User: The target is a bacterial lumazine-binding protein and the binder is a nanobody.

Target: MSIEEKIEQVIDDLIQTATTYDISKLDNIYHDKLKVVMIDIDDNVNIADKETFKNIFKSKKEAGDPPMNTWAKYHKIDVDGTNAHVLLSRKNNLSGVNQILTLSIDLLFEDNRWQVIREVIFLRPDLE

Starting design: EVQLVESGGGLVQAGGSLRLSCVASGINIQFDELAWYRQPPGNERDWVATIFLGTTRYADSVKGRFTVSRDNAKNTLYLQMNSLEPEDTATYYCWDETRKIWGQGTLVTVSS

Here is the predicted structure of the unmutated complex.
Amino acid sequence: MSIEEKIEQVIDDLIQTATTYDISKLDNIYHDKLKVVMIDIDDNVNIADKETFKNIFKSKKEAGDPPMNTWAKYHKIDVDGTNAHVLLSRKNNLSGVNQILTLSIDLLFEDNRWQVIREVIFLRPDLE
Amino acid sequence: EVQLVESGGGLVQAGGSLRLSCVASGINIQFDELAWYRQPPGNERDWVATIFLGTTRYADSVKGRFTVSRDNAKNTLYLQMNSLEPEDTATYYCWDETRKIWGQGTLVTVSS
Repeated sequence: MSIEEKIEQVIDDLIQTATTYDISKLDNIYHDKLKVVMIDIDDNVNIADKETFKNIFKSKKEAGDPPMNTWAKYHKIDVDGTNAHVLLSRKNNLSGVNQILTLSIDLLFEDNRWQVIREVIFLRPDLE
Repeated sequence: EVQLVESGGGLVQAGGSLRLSCVASGINIQFDELAWYRQPPGNERDWVATIFLGTTRYADSVKGRFTVSRDNAKNTLYLQMNSLEPEDTATYYCWDETRKIWGQGTLVTVSS
């Protein structure tokens, strides 16, 4: 399995884990220094650390929300030593409505595994 | 210590406006699902409005009159209340759904 295929598998696992609200597995995929930056459809910038971002999924799990949409389309996977970058599109409904996301994800190889250390997320309206 | 503190309540005549604020301390609420509830005298708390990740939702009774918003720099949730009616009289609470934290409430009295 190529390093690019391993990186794709990590992001596939992240999507499955997040959309089913598996908090313990999220804790393993996300680096402790995770930063998430989200720009919503009104250009508001929202910044979270790992614990803040995990709490969103925890709240959805506690509320009994159904699993989220898992659709994803990979645009680019780049690997440079112990760093990787993934550009992808997703549809999800974390906010309670369907939204299209463009995500720039950075990964770091540390502790003998690839971990997600940064997400930059652009929310776009789902016009369909 | 984590706290949500509401302010901006008071006495207002019907047709008037008020803006409520909810200031968070000890936490960053930018990504949280946040809501306003209200408790009319002698009644249960009723959902008013929610804001989460750029999406806002409103109870039918307040649509078009109330606007929920936030200011990330001030770590503050707002409720702009316009065209107030006597039926809007209540103690208003902010609620962080993500962390399950209530504020202490601020009283709004709308006189006819």

How does the starting design sit on the target?

Advisor: All structures and binding changes here are a model's predictions, not measurements. Numbering runs sequentially along each chain, without an antibody scheme.

In the binder's CDR1, Phe31 lies against target strand residues Val36, Met38, Asn46, Ile47 and Ala48 and helix residues Phe53 and Ile56. Binder Gln30 hydrogen-bonds to the backbone of target Ile47, and binder Glu33 forms a salt bridge with target Lys60.

In CDR2, Phe52 and Leu53 cover the target's Leu94 and Ser95, with binder Thr55 alongside. Framework residues Arg70 and Asn72 make polar contacts around target Asn46, and Thr98 of CDR3 touches target Asn55.

User: Would I29L, F31W and R57N together tighten or loosen the grip on the target?

Advisor: Tighten it greatly, by prediction, making this the best design so far. Trp31 covers much the same patch as phenylalanine and adds hydrogen bonds to target Asn46 and the Ile47 backbone. Its indole offers a broader surface and an NH donor, which plausibly suits hydrophobic side chains beside exposed backbone. In CDR2, Asn57 meets target Ser95 where arginine had no lasting contact, while binder position 29 stays unengaged. The salt bridge to target Lys60 is lost. This design alone cannot apportion the credit.

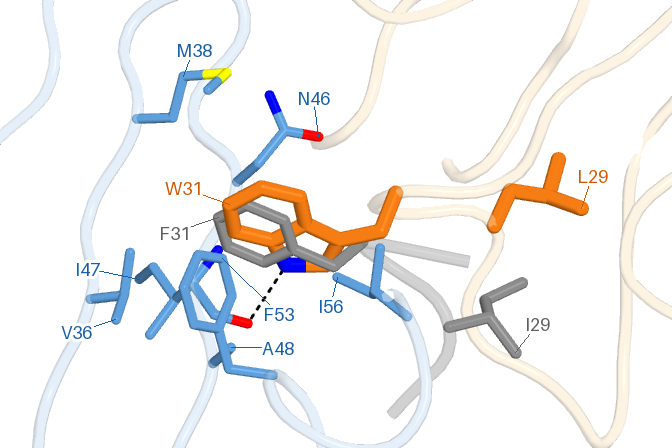
F31W and I29L near target Met38, Asn46 and Ile47, with old side chains gray, new ones orange and target residues blue. Only one of the repeated predictions is pictured each time, with dashes for its possible hydrogen bonds; the text follows the consensus of the predictions, so the two can differ.

User: Does adding E33I and T55P make it bind less or more avidly?

Advisor: Far less avidly, the model predicts, and it cannot place the binder reliably. Thr55 touches target Leu94 and Val97 and hydrogen-bonds to target Gln99, whereas Glu33 now has no stable partner. Proline removes a hydroxyl and constrains the backbone, but either mutation could be responsible.

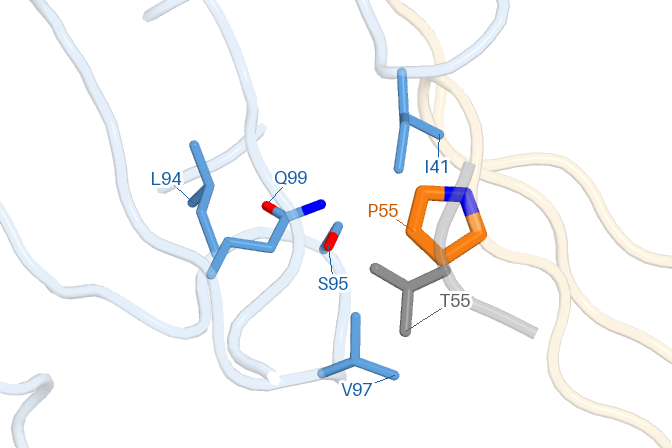
T55P near target Leu94, Val97 and Gln99.

User: Does the W31F variant bind more tightly than the best design so far?

Advisor: No, it is predicted to bind much less tightly, with no dependable binding position. This reversal isolates tryptophan's contribution. The likely explanation is that phenylalanine covers less surface and has no side-chain donor for the backbone of target Ile47.

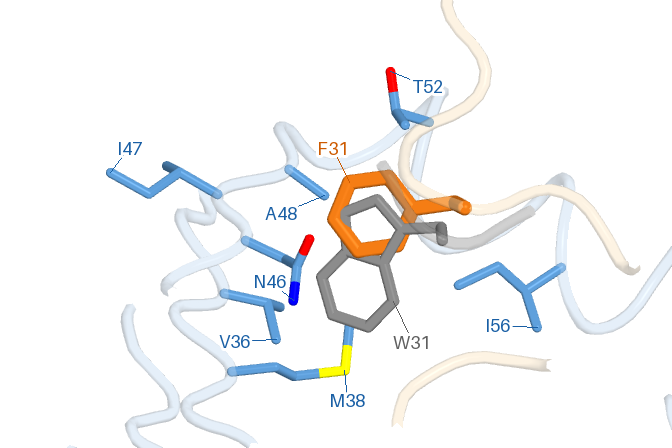
W31F near target Met38, Asn46, Ile47 and Ile56.

User: Would W31F together with N57R tighten or loosen the grip?

Advisor: Loosen it, in the prediction. The binder shifts and regains its salt bridge to target Lys60, but its framework loses contact with target Asn44. Phe31 occupies the hydrophobic patch without tryptophan's hydrogen bonds, and Arg57 lets go of target Ser95. The setback is smaller than with W31F alone, suggesting that the two positions influence each other.

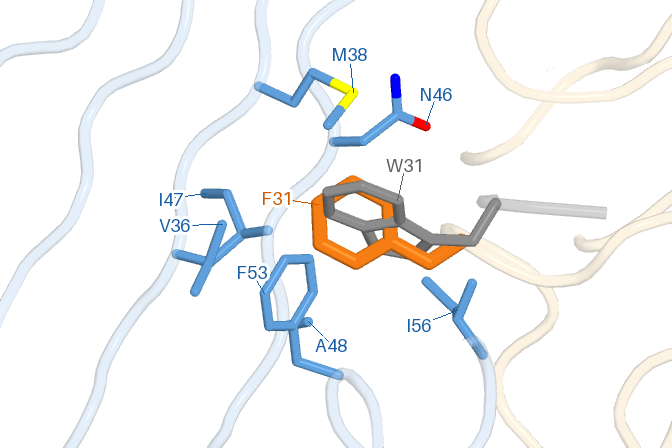
W31F among target Val36, Met38, Ile47 and Phe53.

User: Does the G54Y variant bind less or more avidly than the best design so far?

Advisor: Much less avidly, as modelled, and its placement is uncertain. Gly54 in CDR2 only grazes target Asp40 and Ile41. A bulky ring may not fit there, or the loop may need glycine's backbone freedom.

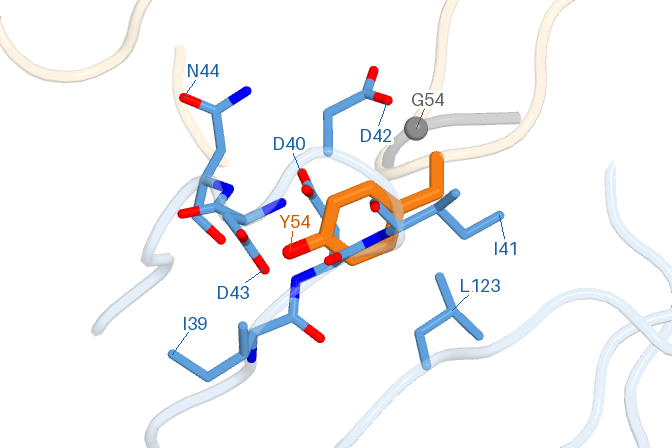
G54Y laid onto the earlier design's pose, near target Asp40, Ile41 and Asn44.

User: Does a design with W31M, F52S and N57D bind more tightly?

Advisor: No, far less tightly by prediction, and no convincing complex emerges. The binder gives up the indole over target Met38 and the ring against target Leu94, and acquires a negative charge where it met target Ser95. Lost aromatic surface is a plausible cause, though the effects cannot be separated.

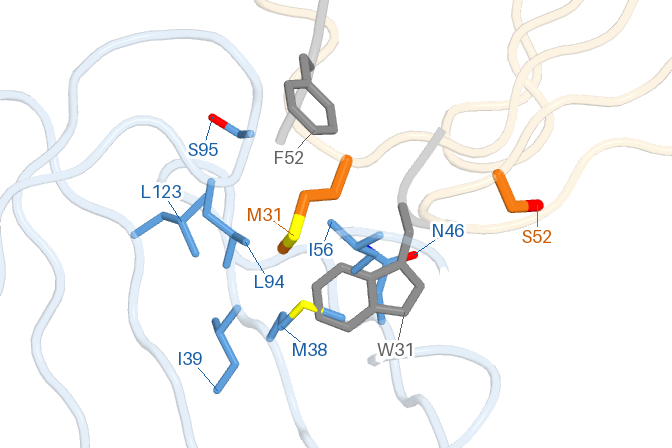
W31M and F52S near target Met38, Ile56 and Leu94.

User: Would E33N alone tighten or loosen the grip?

Advisor: Loosen it sharply, the model predicts, leaving the binder without a reliable position. Glu33 has no persistent target contact in the best design so far, so the contacts do not explain this.

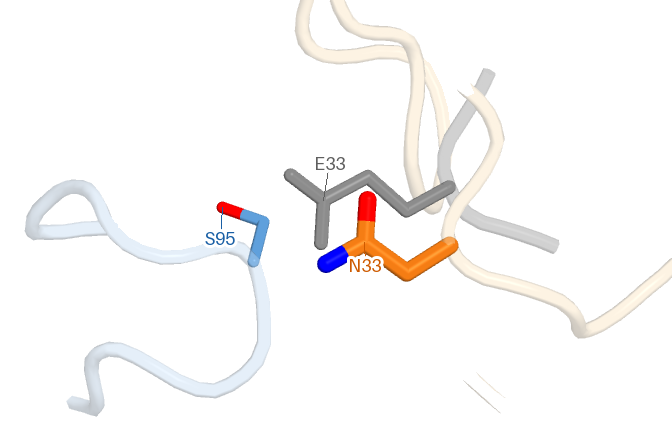
E33N near target Ser95.

User: Does the D32G variant bind less or more avidly?

Advisor: More avidly, by prediction, and D32G joins I29L, F31W and R57N in the best design so far. Neither aspartate nor glycine holds a target contact here, so any explanation is indirect. Removing a charge or freeing the backbone next to Trp31 may help CDR1 settle.

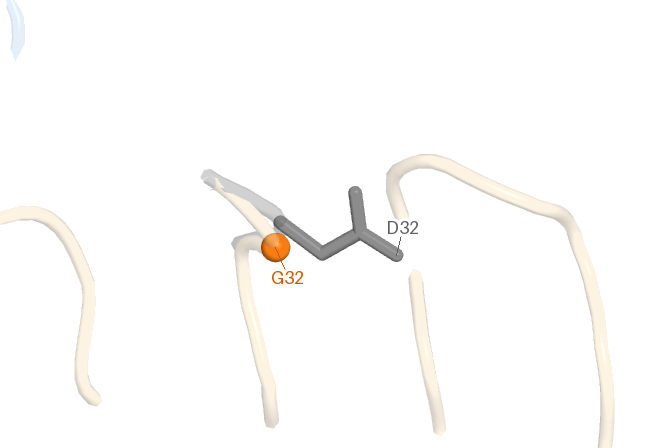
D32G, with no target residue close enough to be drawn.

User: Does W31I make that design bind more tightly?

Advisor: No, predicted binding is much weaker, and the model finds no trustworthy arrangement. Trp31 spans the target's strands and helix, from Val36 to Ile56. Isoleucine is smaller, branched and lacks a side-chain donor, so hydrophobicity alone appears insufficient.

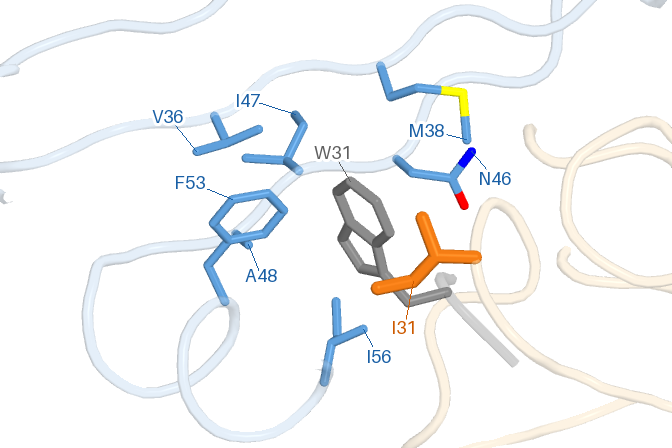
W31I laid onto the earlier design's pose, near target Val36, Met38, Ile47 and Ile56.

User: Would N28D tighten or loosen the grip?

Advisor: Neither, likely: predicted binding is about the same, and the mutation is not kept. This CDR1 position has no regular target partner as either amide or acid, which fits the indifference.

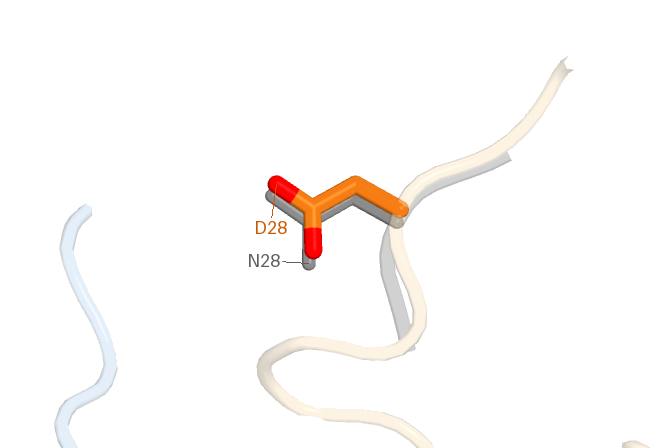
N28D, with no target residue near enough to show.

User: With T55G and E97K, does the design bind less or more avidly?

Advisor: More avidly, as computed, so both enter the best design so far. Thr55 hydrogen-bonds to target Ser95 and Gln99 and rests against Val97, whereas Gly55 merely brushes them. Position 97 in the binder's CDR3 reverses its charge without engaging the target in either form. The contacts do not explain the gain, which might come from a more flexible CDR2 or from lysine suiting an acidic target.

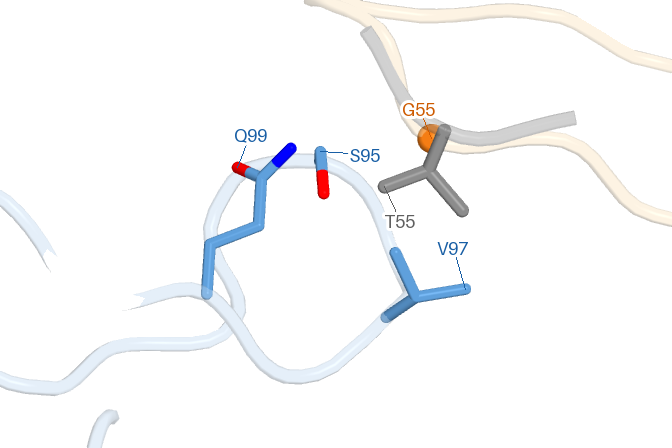
T55G beside target Ser95, Val97 and Gln99.

User: Does adding F52S make it bind more tightly?

Advisor: No, the prediction is far weaker binding, with no clear docking position. Phe52 lies against target Leu94 and Ser95, and a small polar serine probably cannot replace that cover.

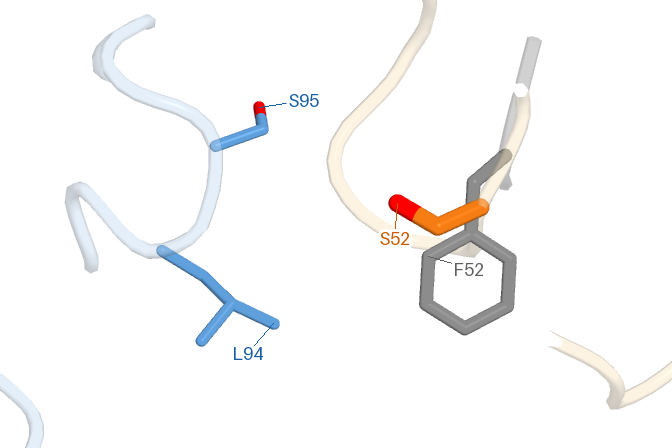
F52S beside target Leu94 and Ser95.

User: Would F52W with G54V tighten or loosen the grip?

Advisor: Loosen it greatly, according to the model, which cannot settle on a complex. Both mutations add bulk to CDR2, where Phe52 meets target Leu94 and Ser95, and Gly54 skims target Asp40, Ile41 and Gln99. Crowding at either position could account for it.

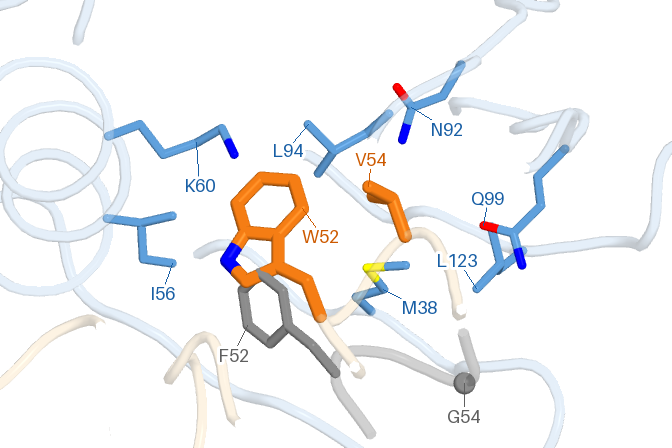
F52W and G54V near target Met38, Leu94 and Gln99.

User: In the current background, does W31F bind less or more avidly than the best design so far?

Advisor: Less avidly, by prediction. Phe31 retains most of the patch and the backbone hydrogen bond to target Asn46, but loses target Val36 and the bond to the Ile47 backbone. Binder Phe52 gains a contact with target Lys60, apparently too little to compensate. This again points to the indole's reach and NH group.

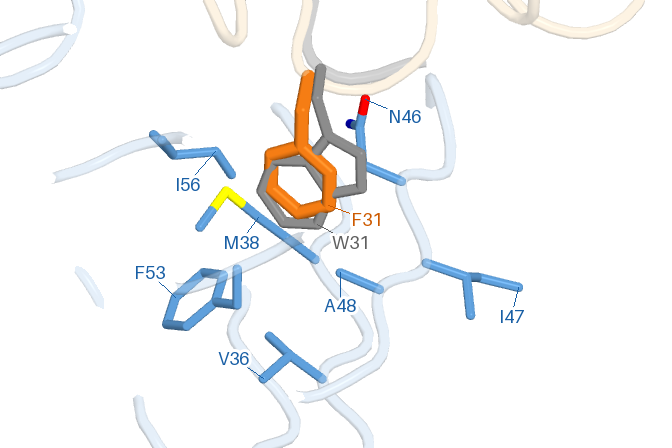
W31F beside target Val36, Asn46 and Ile47.

User: Does the F52N variant bind more tightly?

Advisor: No, it is expected to bind far less tightly, and its position is unresolved. Asparagine is larger than serine, but its polar amide seems a poor substitute for a ring against target Leu94.

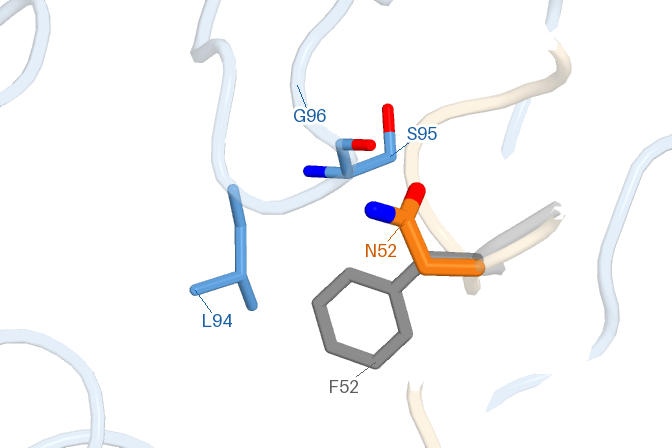
F52N laid onto the earlier design's pose, near target Leu94, Ser95 and Gly96.

User: Would F52I tighten or loosen the grip?

Advisor: Loosen it severely, as modelled, again without a credible placement. Isoleucine keeps the hydrophobic character, so the contact with target Leu94 and Ser95 may also depend on phenylalanine's flat shape.

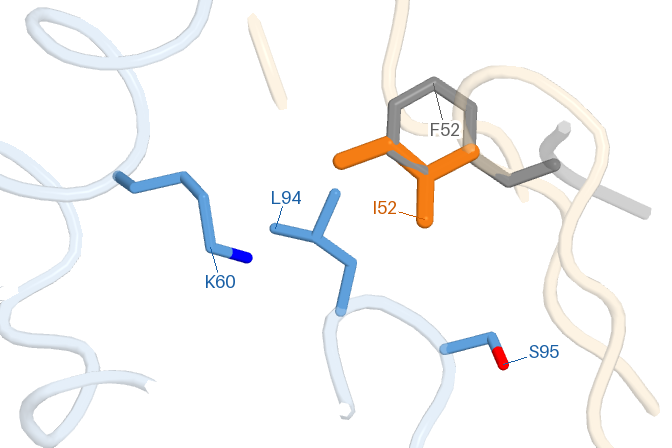
F52I near target Lys60, Leu94 and Ser95.

User: Does a design with F52L, L53A and G55L bind less or more avidly?

Advisor: Far less avidly, the model predicts. Leu52 keeps target Leu94 and trades Ser95 for Ile56. Shrinking Leu53 to alanine gives up close contact with target Met38 and Leu94, and the backbone hydrogen bond to Gln99 goes too. Leu55 now reaches those same target residues plus Leu123, but CDR1 loses the hydrogen bonds from Gln30 to target Ile47 and from Trp31 to target Asn46. Repacking one loop may disturb the other, though no single mutation can be blamed.

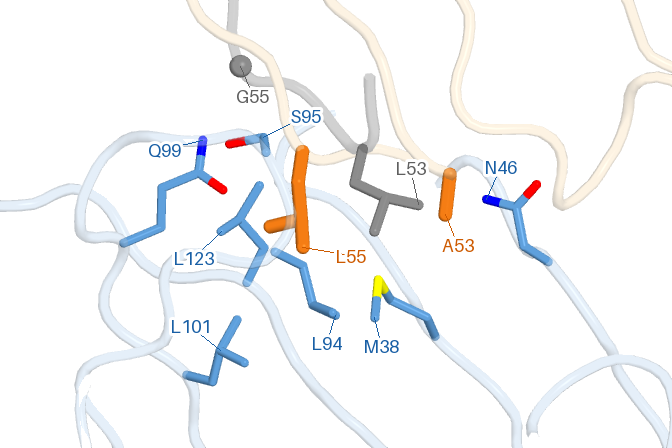
L53A and G55L near target Met38, Leu94, Gln99 and Leu123.

User: Does the F52Y variant bind more tightly than the best design so far?

Advisor: No, much less tightly in the prediction, with no well-defined complex. Tyrosine only adds a hydroxyl to the ring that meets target Leu94 and Ser95, suggesting that the site lacks either room or a partner for it.

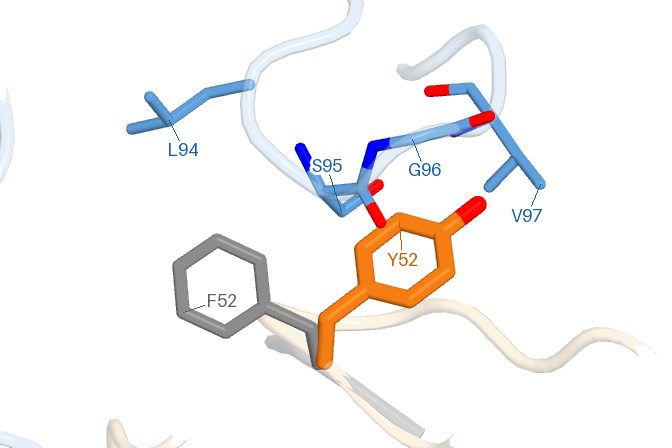
F52Y laid onto the earlier design's pose, near target Leu94, Ser95 and Val97.

User: Would N57L tighten or loosen the grip?

Advisor: Loosen it greatly, by prediction. Asn57 lightly brushes target Gly96 and Val97, while leucine presses against Val97 and the binder shifts. New contacts appear, including a hydrogen bond from binder Glu33 to target Ser95, but Trp31 loses target Val36 and its bonds to Asn46 and Ile47. The local gain seems to come at the expense of the CDR1 anchor.

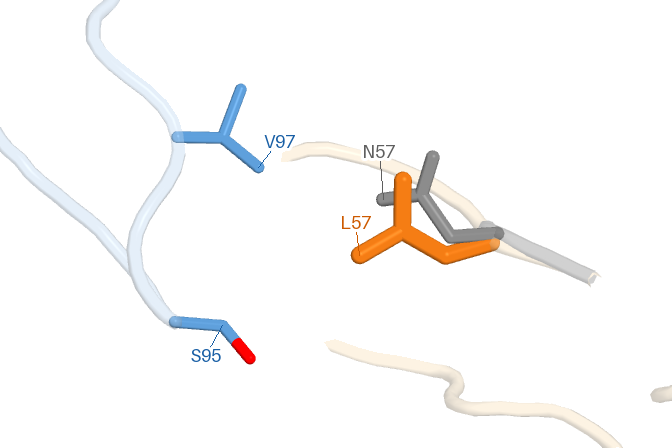
N57L near target Ser95 and Val97, with the old binder laid onto the new pose.

User: Which design is best overall?

Advisor: The one carrying I29L, F31W, D32G, T55G, R57N and E97K. It is predicted to bind far better than the start, with a confidently modelled interface.

Final design: EVQLVESGGGLVQAGGSLRLSCVASGINLQWGELAWYRQPPGNERDWVATIFLGGTNYADSVKGRFTVSRDNAKNTLYLQMNSLEPEDTATYYCWDKTRKIWGQGTLVTVSS

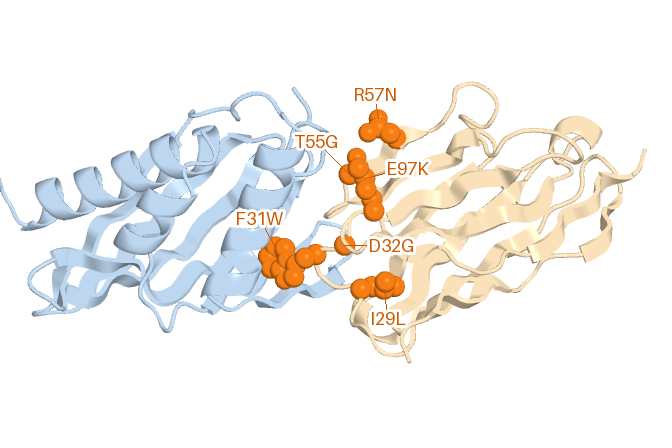
The whole final complex, with the target pale blue, the binder pale orange and side chains that differ from the start as orange spheres.

User: What does this target want from a binder?

Advisor: The predictions favor tryptophan at binder position 31, covering the target's Val36, Met38, Phe53 and Ile56 while hydrogen-bonding to Asn46 and Ile47. Phenylalanine and isoleucine both fall short. They also favor phenylalanine at binder position 52, against target Leu94 and Ser95, where even tyrosine fares badly.

Binder Leu53 bridges target Met38 and Leu94, and binder Gln30, Arg70 and Asn72 hydrogen-bond along the target strand from Asn44 to Ile47, although none is tested alone. Around this core, the predictions favor glycine at binder position 32, and Gly55 with Lys97 as a pair.

They argue against bulk at binder position 54, leucine at 57 and replacing Glu33, despite its lack of a stable contact. Extra hydrophobic contact in CDR2 does not appear to pay when CDR1 loses hydrogen bonds in exchange.